A nanobody against APE_1753.1 from Aeropyrum

The starting design is a 125-residue nanobody with no well-defined position on its target, the UPF0200 protein APE_1753.1 from Aeropyrum. Every structure here is computed, and the effect of each change is inferred from how a model rates the interface, with nothing measured. Residues are numbered sequentially along each chain, without an antibody numbering scheme.

Target sequence: MASPNRLIVAVTGLPGSGKSVVARIVAEELGLEVKVMGDVVREETVRRGLEPTPENVERVARMLREELGRAAVAKLLAERLEPGRSYVLDGLRSVEEAEVLARAGWRVFIIGVYAPRKQRLERLMRRRRSGETLWEVLELRDASNIELGVGEALALSDYLIVNTGSLEDLEFEARRAARVAICGGDP

Starting nanobody: QVQLVESGGGSVQAGGSLRLSCAASGNISLIYYMGWFRQGPGKEREGVASIITSNGYTYYTDSVKGRFTISQDNAKNTIYLQMNSLKPEDTAMYFCAGLRDGDFGFLDPADYDYWGRGTQVTVSS

Modelled complex:
């Protein structure tokens, strides 16, 4: 039986916000496959003969925008997704990407995941970053994501999770957001 | 809450082979990437190989390409590192690592959240 409303639950947020945890929990709750937006770029980086370092991945993302426009990664993803299936997308970077997926036939529901910069820095410090100051790395990643459009995607999200509590609080809110995505947000 | 346990290390002569295993347990459904890292005497920890758990995509540092193979068995929550044509330069403590953030993490040890205690690989000439 084909679904008349193909759903993408797109999760967006700055690094360290908890967006990947939310994406996994939403996918578990809804029984959906997770697609990671950054994996499309990482695969393309390797296909172009480059080591998939953060710098090279950002460089290839910019090259893709020059070649295919601002929503290039979403265009590549739309070509790779199976028609008639629903997905969770981890790492939506702009509202333009959501619009590309919508024009390709999916109903897109955006979950924003916000956490304060200090809290995100604290989470990243536990990773014991080598050879770099942690706030400089976070500032570079934030600047890149904001340039791509994450700030606007957060502001225009259909559901916003403010991640200032425990992991258990985040998991509870993610399951609630998943239920809203299939029950309450359908036009 | 995630535990990673490496095994399979040991001593071998140059040209030999070893297979490392890393068994993951605990709240492992949140792990996006797993990888192998190594630290030689007096050196910083460096990436060797990584795998995206959902689709099996792999990456290798240049010095091990063609000699090492990372693989996974998701039914056993285990990744492997098959190390062939071993060289004395491969002597190091080898660590398994896991990452729950989908943004980055192929071979940068600073990005990984969970670490095993390591297993020693010694390659004699």
């Amino acid at each position: 039986m084909a679904s008349p409303n193909r759903l993408i639950v797109a999760v967006t947020g700055l690094p360290g916000s908890g967006k990947s945890v939310v994406a996994r929990i939403v996918a578990e709750e809804l029984g959906l496959e997770v697609k990671v937006m950054g994996d499309v770029v990482r695969e393309e980086t390797v296909r172009r003969g480059l080591e998939p370092t953060p710098e090279n991945v950002e460089r290839v993302a910019r090259m893709l925008r020059e070649e295919l426009g601002r929503a290039a990664v979403a265009k590549l993803l739309a070509e790779r997704l199976e028609p008639g299936r629903s997905y969770v997308l981890d790492g939506l970077r702009s509202v333009e990407e959501a619009e590309v997926l919508a024009r390709a036939g999916w109903r897109v529901f955006i979950i924003g995941v916000y956490a304060p910069r200090k809290q995100r820095l604290e989470r990243l410090m536990r990773r014991r970053r080598s050879g770099e100051t942690l706030w400089e790395v976070l500032e570079l990643r934030d600047a890149s994501n904001i340039e791509l459009g994450v700030g606007e995607a957060l502001a225009l999200s259909d559901y916003l999770i403010v991640n200032t509590g425990s992991l258990e609080d985040l998991e509870f809110e993610a399951r609630r957001a998943a239920r809203v995505a299939i029950c309450g947000g359908d036009p | 809450q995630v535990q990673l346990v490496e095994s399979g290390g040991g001593s071998v002569q140059a040209g030999g082979s070893l297979r490392l295993s890393c068994a993951a347990s605990g709240n492992i459904s949140l792990i996006y990437y797993m990888g192998w890292f190594r630290q030689g005497p007096g050196k910083e920890r460096e990436g060797v190989a990584s795998i995206i758990t959902s689709n099996g995509y792999t990456y290798y540092t240049d010095s091990v390409k063609g000699r090492f193979t990372i693989s996974q068995d998701n039914a056993k929550n285990t990744i492997y590192l098959q190390m062939n044509s071993l060289k004395p330069e491969d002597t190091a403590m080898y660590f398994c690592a896991g990452l729950r953030d989908g943004d980055f993490g192929f071979l940068d040890p600073a990005d990984y959240d969970y670490w095993g205690r390591g297993t020693q690989v010694t390659v004699s000439s």

The first variant makes L99→Q and D101→Q in the nanobody's CDR3, and predicted binding is weaker. Neutral amides replace a hydrophobic side chain and an acid, but the nanobody has no reliable placement before or after, so contacts cannot say why.

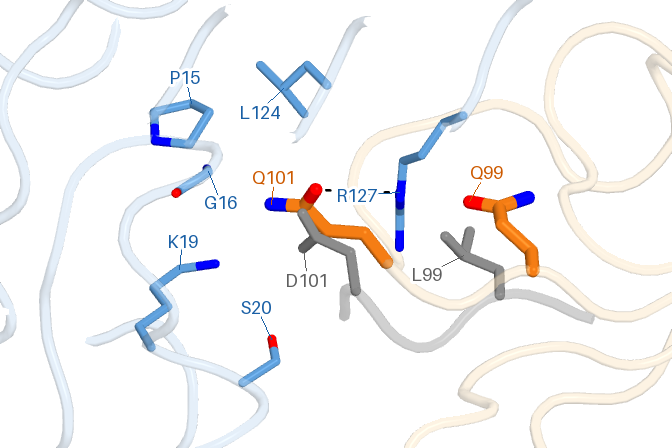
L99→Q and D101→Q near target K19, S20 and R127, with old side chains in gray, new ones in orange and target residues in blue. Throughout, dashed lines are the polar contacts of just the one model drawn; the text goes by what most predictions agree on, which may be fewer bonds.

With Y57→F in CDR2 and D101→F in CDR3, predicted affinity falls. Both positions become less polar, the placement stays uncertain, and the loss cannot be assigned to either.

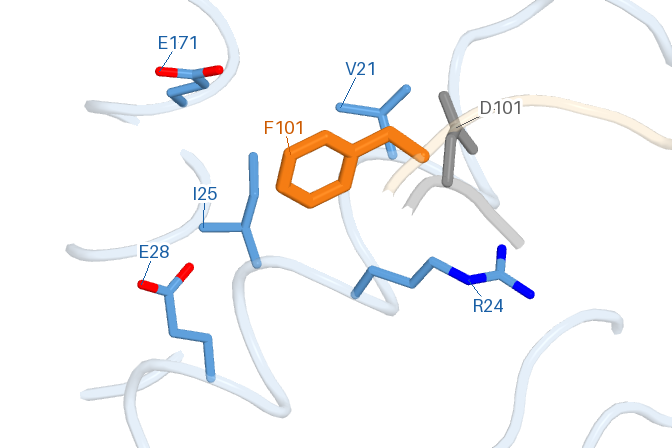
D101→F with target V21, R24, I25 and E28, the old binder laid onto the new pose.

T53→L, in the nanobody's CDR2, weakens predicted binding. A small hydroxyl-bearing residue gives way to a larger hydrophobic one, again without a settled interface to interpret.

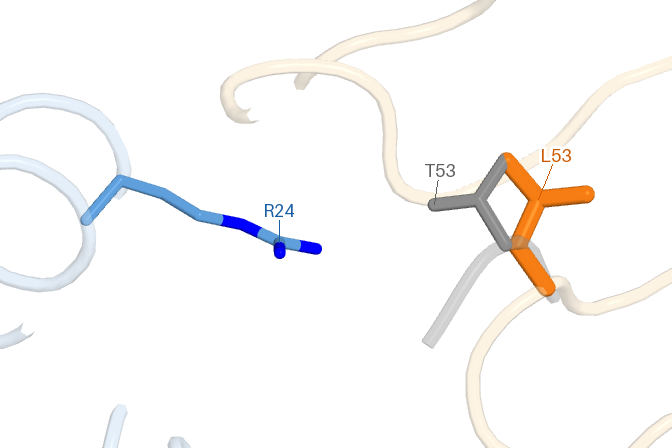
T53→L with target R24.

Next come N55→Y in CDR2 and D101→E in CDR3, and predicted affinity drops. One adds a ring and the other lengthens an acid, but the model still cannot place the nanobody with confidence.

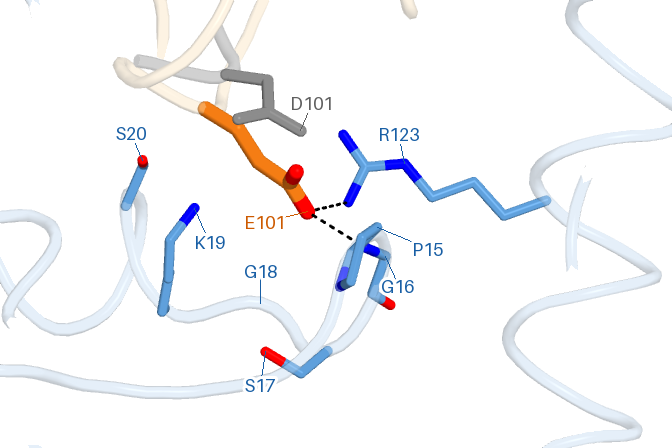
D101→E with target P15, G16, K19, S20 and R123.

Y57→F alone leaves predicted binding about the same. The model now sets the ring against E43 and V46 on a target helix, but that contact brings no clear advantage. The starting design remains the running best.

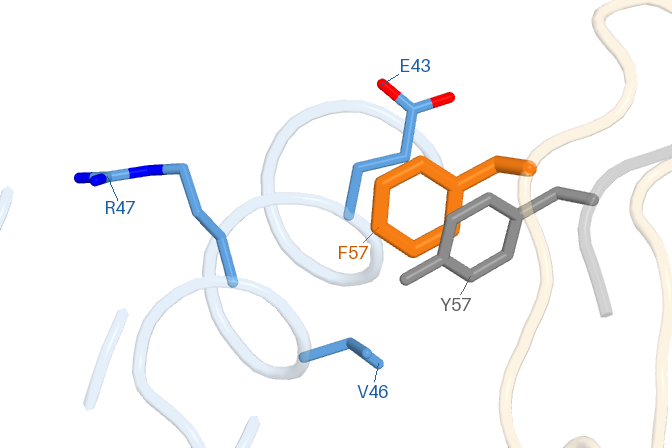
Y57→F with target E43, V46 and R47.

The next variant combines Y57→I with G102→S in CDR3, and predicted binding is far stronger. Where there was no settled interface, I57 now rests against target R42, E43 and P52. S102 hydrogen-bonds to target K19, S20 and D90, and its backbone also bonds to S20. A hydroxyl can both donate and accept hydrogen bonds, which suits this polar cluster, and glycine has no side chain to offer it. The two loops plausibly anchor the nanobody together, though their shares cannot be separated. Both changes are kept in the new running best.

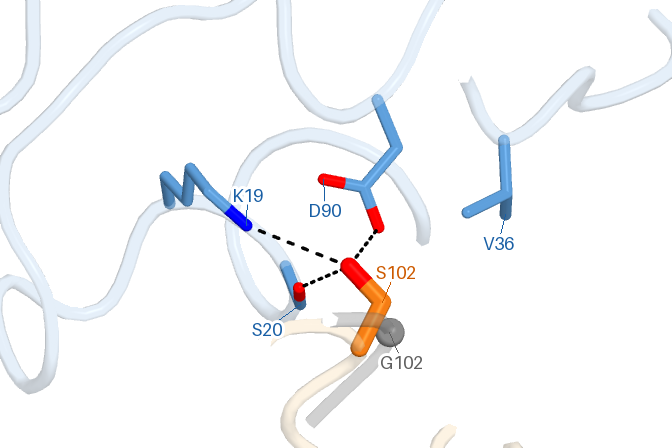
G102→S with target K19, S20, V36 and D90.

With I57→W, predicted affinity falls sharply. Isoleucine touches target R42, E43 and P52, whereas tryptophan lies on E43 and V46, just as phenylalanine did. I infer that a compact aliphatic side chain fits toward the P52 loop, while a broad ring has to lie along the helix.

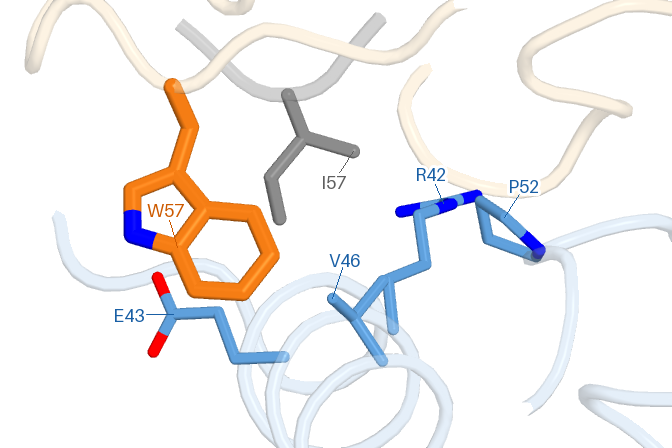
I57→W with target R42, E43, V46 and P52.

Pairing L99→T with S102→N gives weaker predicted binding. L99 only grazes target R127, and threonine makes no lasting contact. N102 keeps hydrogen bonds to K19 and D90 and touches V36, but loses the bonds to S20. Elsewhere, the nanobody's D101 gains a salt bridge to R127 as D111 loses its backbone bond there. The amide may be too large for the serine's place, although the change at 99 could also contribute.

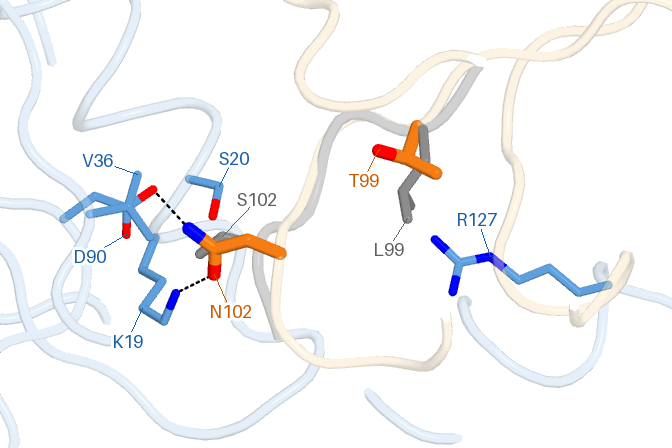
L99→T and S102→N with target K19, S20, V36, D90 and R127.

S102→P also lowers predicted affinity. Proline has neither a hydroxyl nor a backbone NH, and the bonds to target K19, S20 and D90 disappear. It sits against V36 and makes a backbone bond to R42 instead. Other contacts shift too, with the nanobody's F104 leaving target P15 and its S29 and L30 meeting R24. This single change supports the idea that serine's polar network matters.

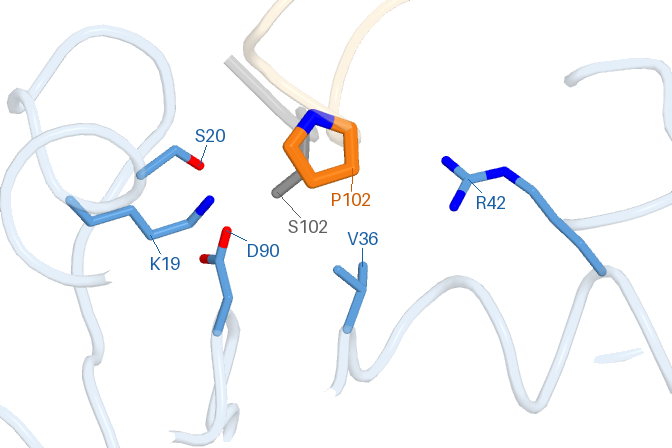
S102→P with target K19, S20, V36, R42 and D90.

For Y59→L in CDR2, predicted binding is stronger. Tyrosine touches target P52, while leucine covers both P52 and T53, suggesting a closer fit to this loop. The wider interface adjusts as well: the nanobody's Y32 gains a hydrogen bond to the backbone of target S20, and Y33 settles against D39, although I57 loses touch with R42. Some of the benefit may therefore be indirect. L59 joins the running best.

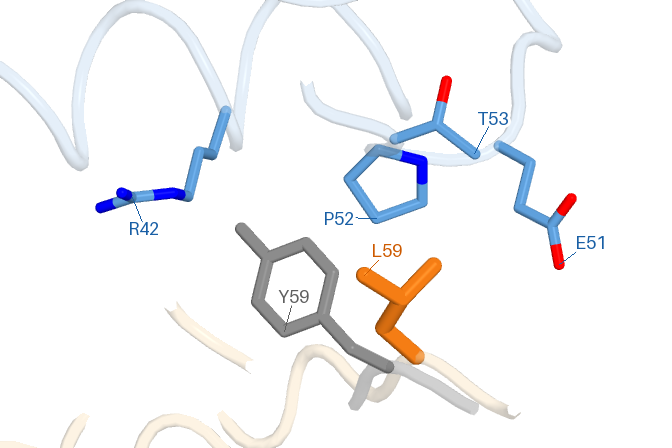
Y59→L with target R42, E51, P52 and T53.

A110→V in CDR3 makes little difference to predicted affinity. Alanine touches target R128, and valine spreads across R127, R128 and R129. Meanwhile the nanobody's D111 trades its salt bridge with R128 for a backbone bond to R127. The gains and losses may simply cancel, and alanine stays.

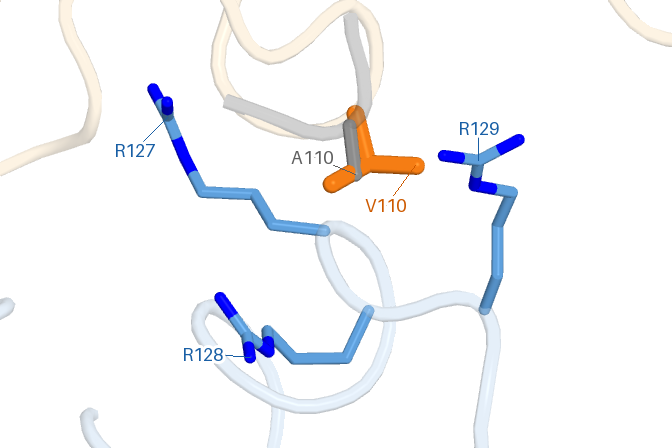
A110→V with target R127, R128 and R129.

Predicted binding weakens with Y32→F in CDR1. Tyrosine hydrogen-bonds to target D90 and the backbone of S20 while lying against R24 and V36. Phenylalanine keeps R24 and V36 and adds V34, but loses the hydrogen bonds. Since the residues differ only by a hydroxyl, that group probably ties CDR1 into the same polar cluster that holds S102.

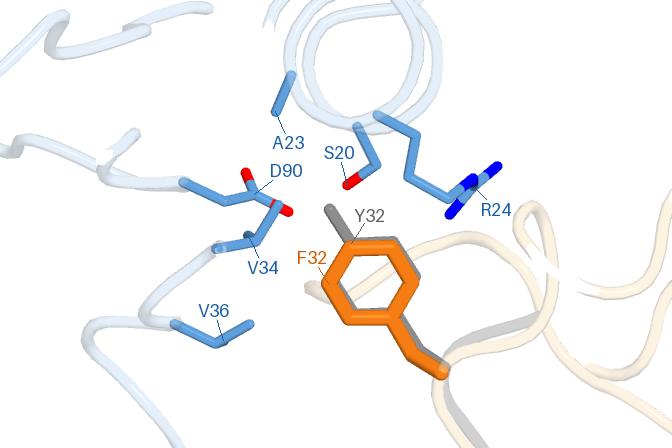
Y32→F with target S20, R24, V34, V36 and D90.

When L59→Y is combined with D111→F in CDR3, predicted affinity falls. The restored tyrosine touches target T53 alone, where leucine also reaches P52. At 111, the salt bridge to R128 gives way to a hydrophobic contact with L124. Undoing the earlier gain at 59 could account for the loss, so this says little about F111 itself.

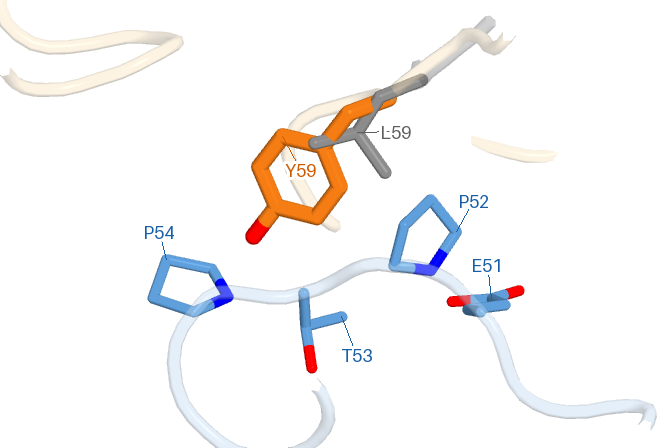
L59→Y with target E51, P52, T53 and P54.

L30→V and Y32→F, both in CDR1, together give weaker predicted binding. Valine touches target R24 as leucine does, while F32 lies on V34 and V36 and again lacks the bonds to S20 and D90. Y32→F is unfavorable by itself, so the missing hydroxyl is the likeliest cause, and the effect of V30 is unresolved.

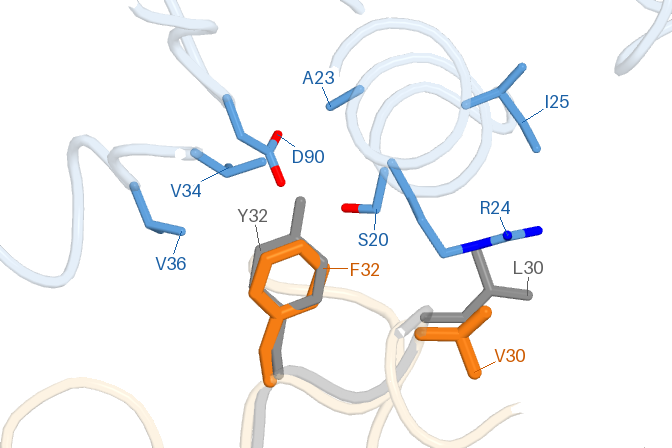
L30→V and Y32→F with target S20, R24, V34, V36 and D90.

With D103→E in CDR3, predicted affinity declines. Both acids form a salt bridge with target K19, and the longer one also lies against it. However, the neighboring S102 loses its hydrogen bond to K19, and farther along the loop D111 loses its bridge to R128 while D108 gains one to R129. The extra methylene seems to preserve the charge pairing at the expense of the geometry around it.

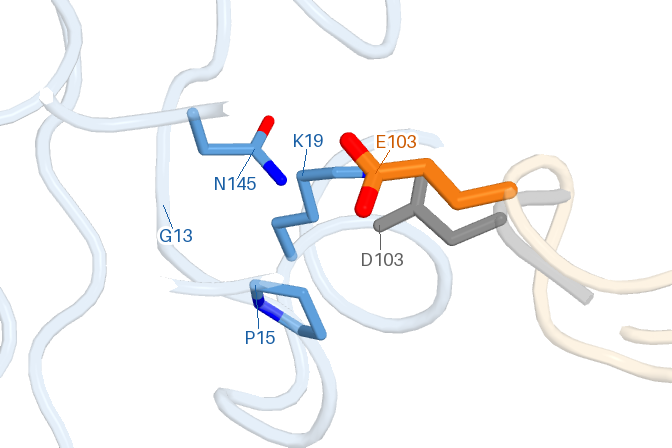
D103→E with target G13, P15, K19 and N145.

The variant carrying G105→E and D111→F, both in CDR3, has stronger predicted binding. Glycine makes no consistent contact, whereas E105 lies against target P54 and forms a salt bridge with R141. F111 gives up aspartate's bridge to R128 and meets the hydrophobic V137. The nanobody's D103 also gains contact with P15, and F106 with R42. The new charge pair is an attractive explanation, but neither change is tested alone. Both pass into the running best.

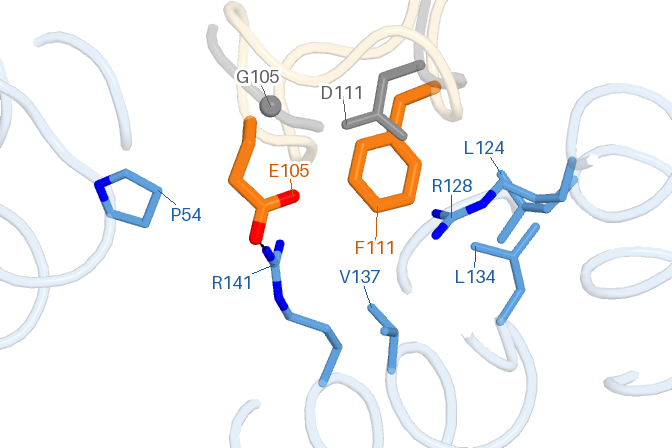
G105→E and D111→F with target P54, R128, V137 and R141.

S29→I in CDR1 leaves predicted affinity essentially unchanged. Serine only brushes target R24 and E28, and isoleucine rests on E28, while the nanobody's S102 loses contact with V36. A hydrophobic side chain probably has little to gain beside these charged residues, and serine is retained.

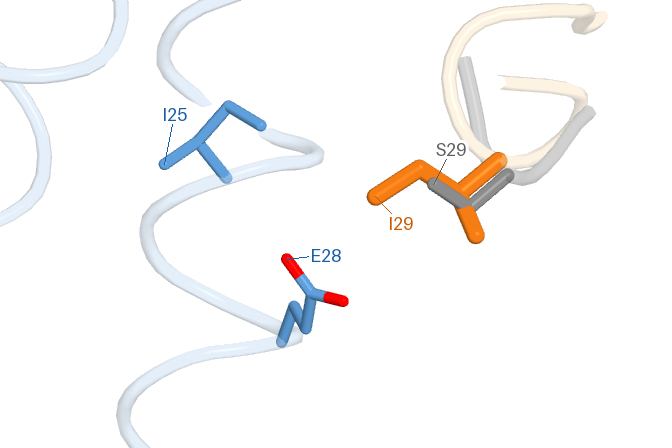
S29→I with target I25 and E28.

The best design overall carries Y57→I, Y59→L, G102→S, G105→E and D111→F. Its predicted binding is far stronger than that of the start, and the model places it on the target with confidence.

Final nanobody: QVQLVESGGGSVQAGGSLRLSCAASGNISLIYYMGWFRQGPGKEREGVASIITSNGITLYTDSVKGRFTISQDNAKNTIYLQMNSLKPEDTAMYFCAGLRDSDFEFLDPAFYDYWGRGTQVTVSS

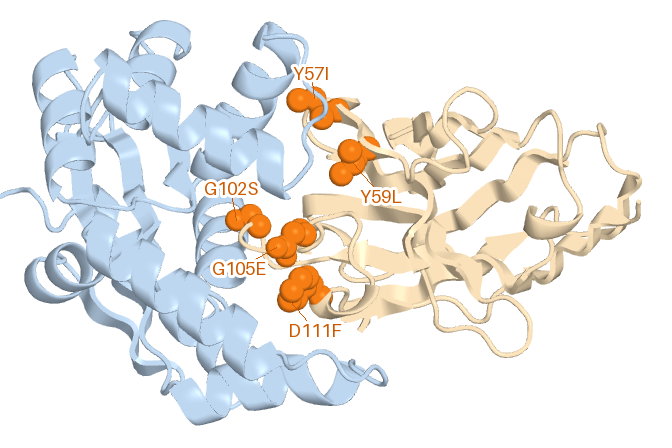
The final complex, with the target in pale blue, the binder in pale orange and the side chains that differ from the start as orange spheres.

Above all, the predictions favor a precise polar fit to target K19, S20 and D90. The nanobody supplies it with a small hydroxyl at 102, a tyrosine at 32 and a short acid at 103. Proline at 102, phenylalanine at 32 and glutamate at 103 each weaken predicted binding, and asparagine at 102 looks doubtful.

At the target's E43–V46 helix and P52–T53 loop, the predictions favor branched aliphatic side chains, isoleucine at 57 and leucine at 59, over aromatic rings, with tryptophan at 57 especially costly. Nearby, the nanobody's Y33 hydrogen-bonds to D39 and R42, and N55 to E43, though no variant isolates their worth.

The rest of CDR3 does best in the model with an acid at 105 facing target R141 and an aromatic at 111 against V137, supported only as a pair, while F104 lies on P15 and L124. Extra hydrophobic bulk at 29 or 110, facing charged target residues, brings no predicted gain. What the predictions chiefly warn against is disturbing the hydrogen bonds around K19, S20 and D90, even with changes that look conservative.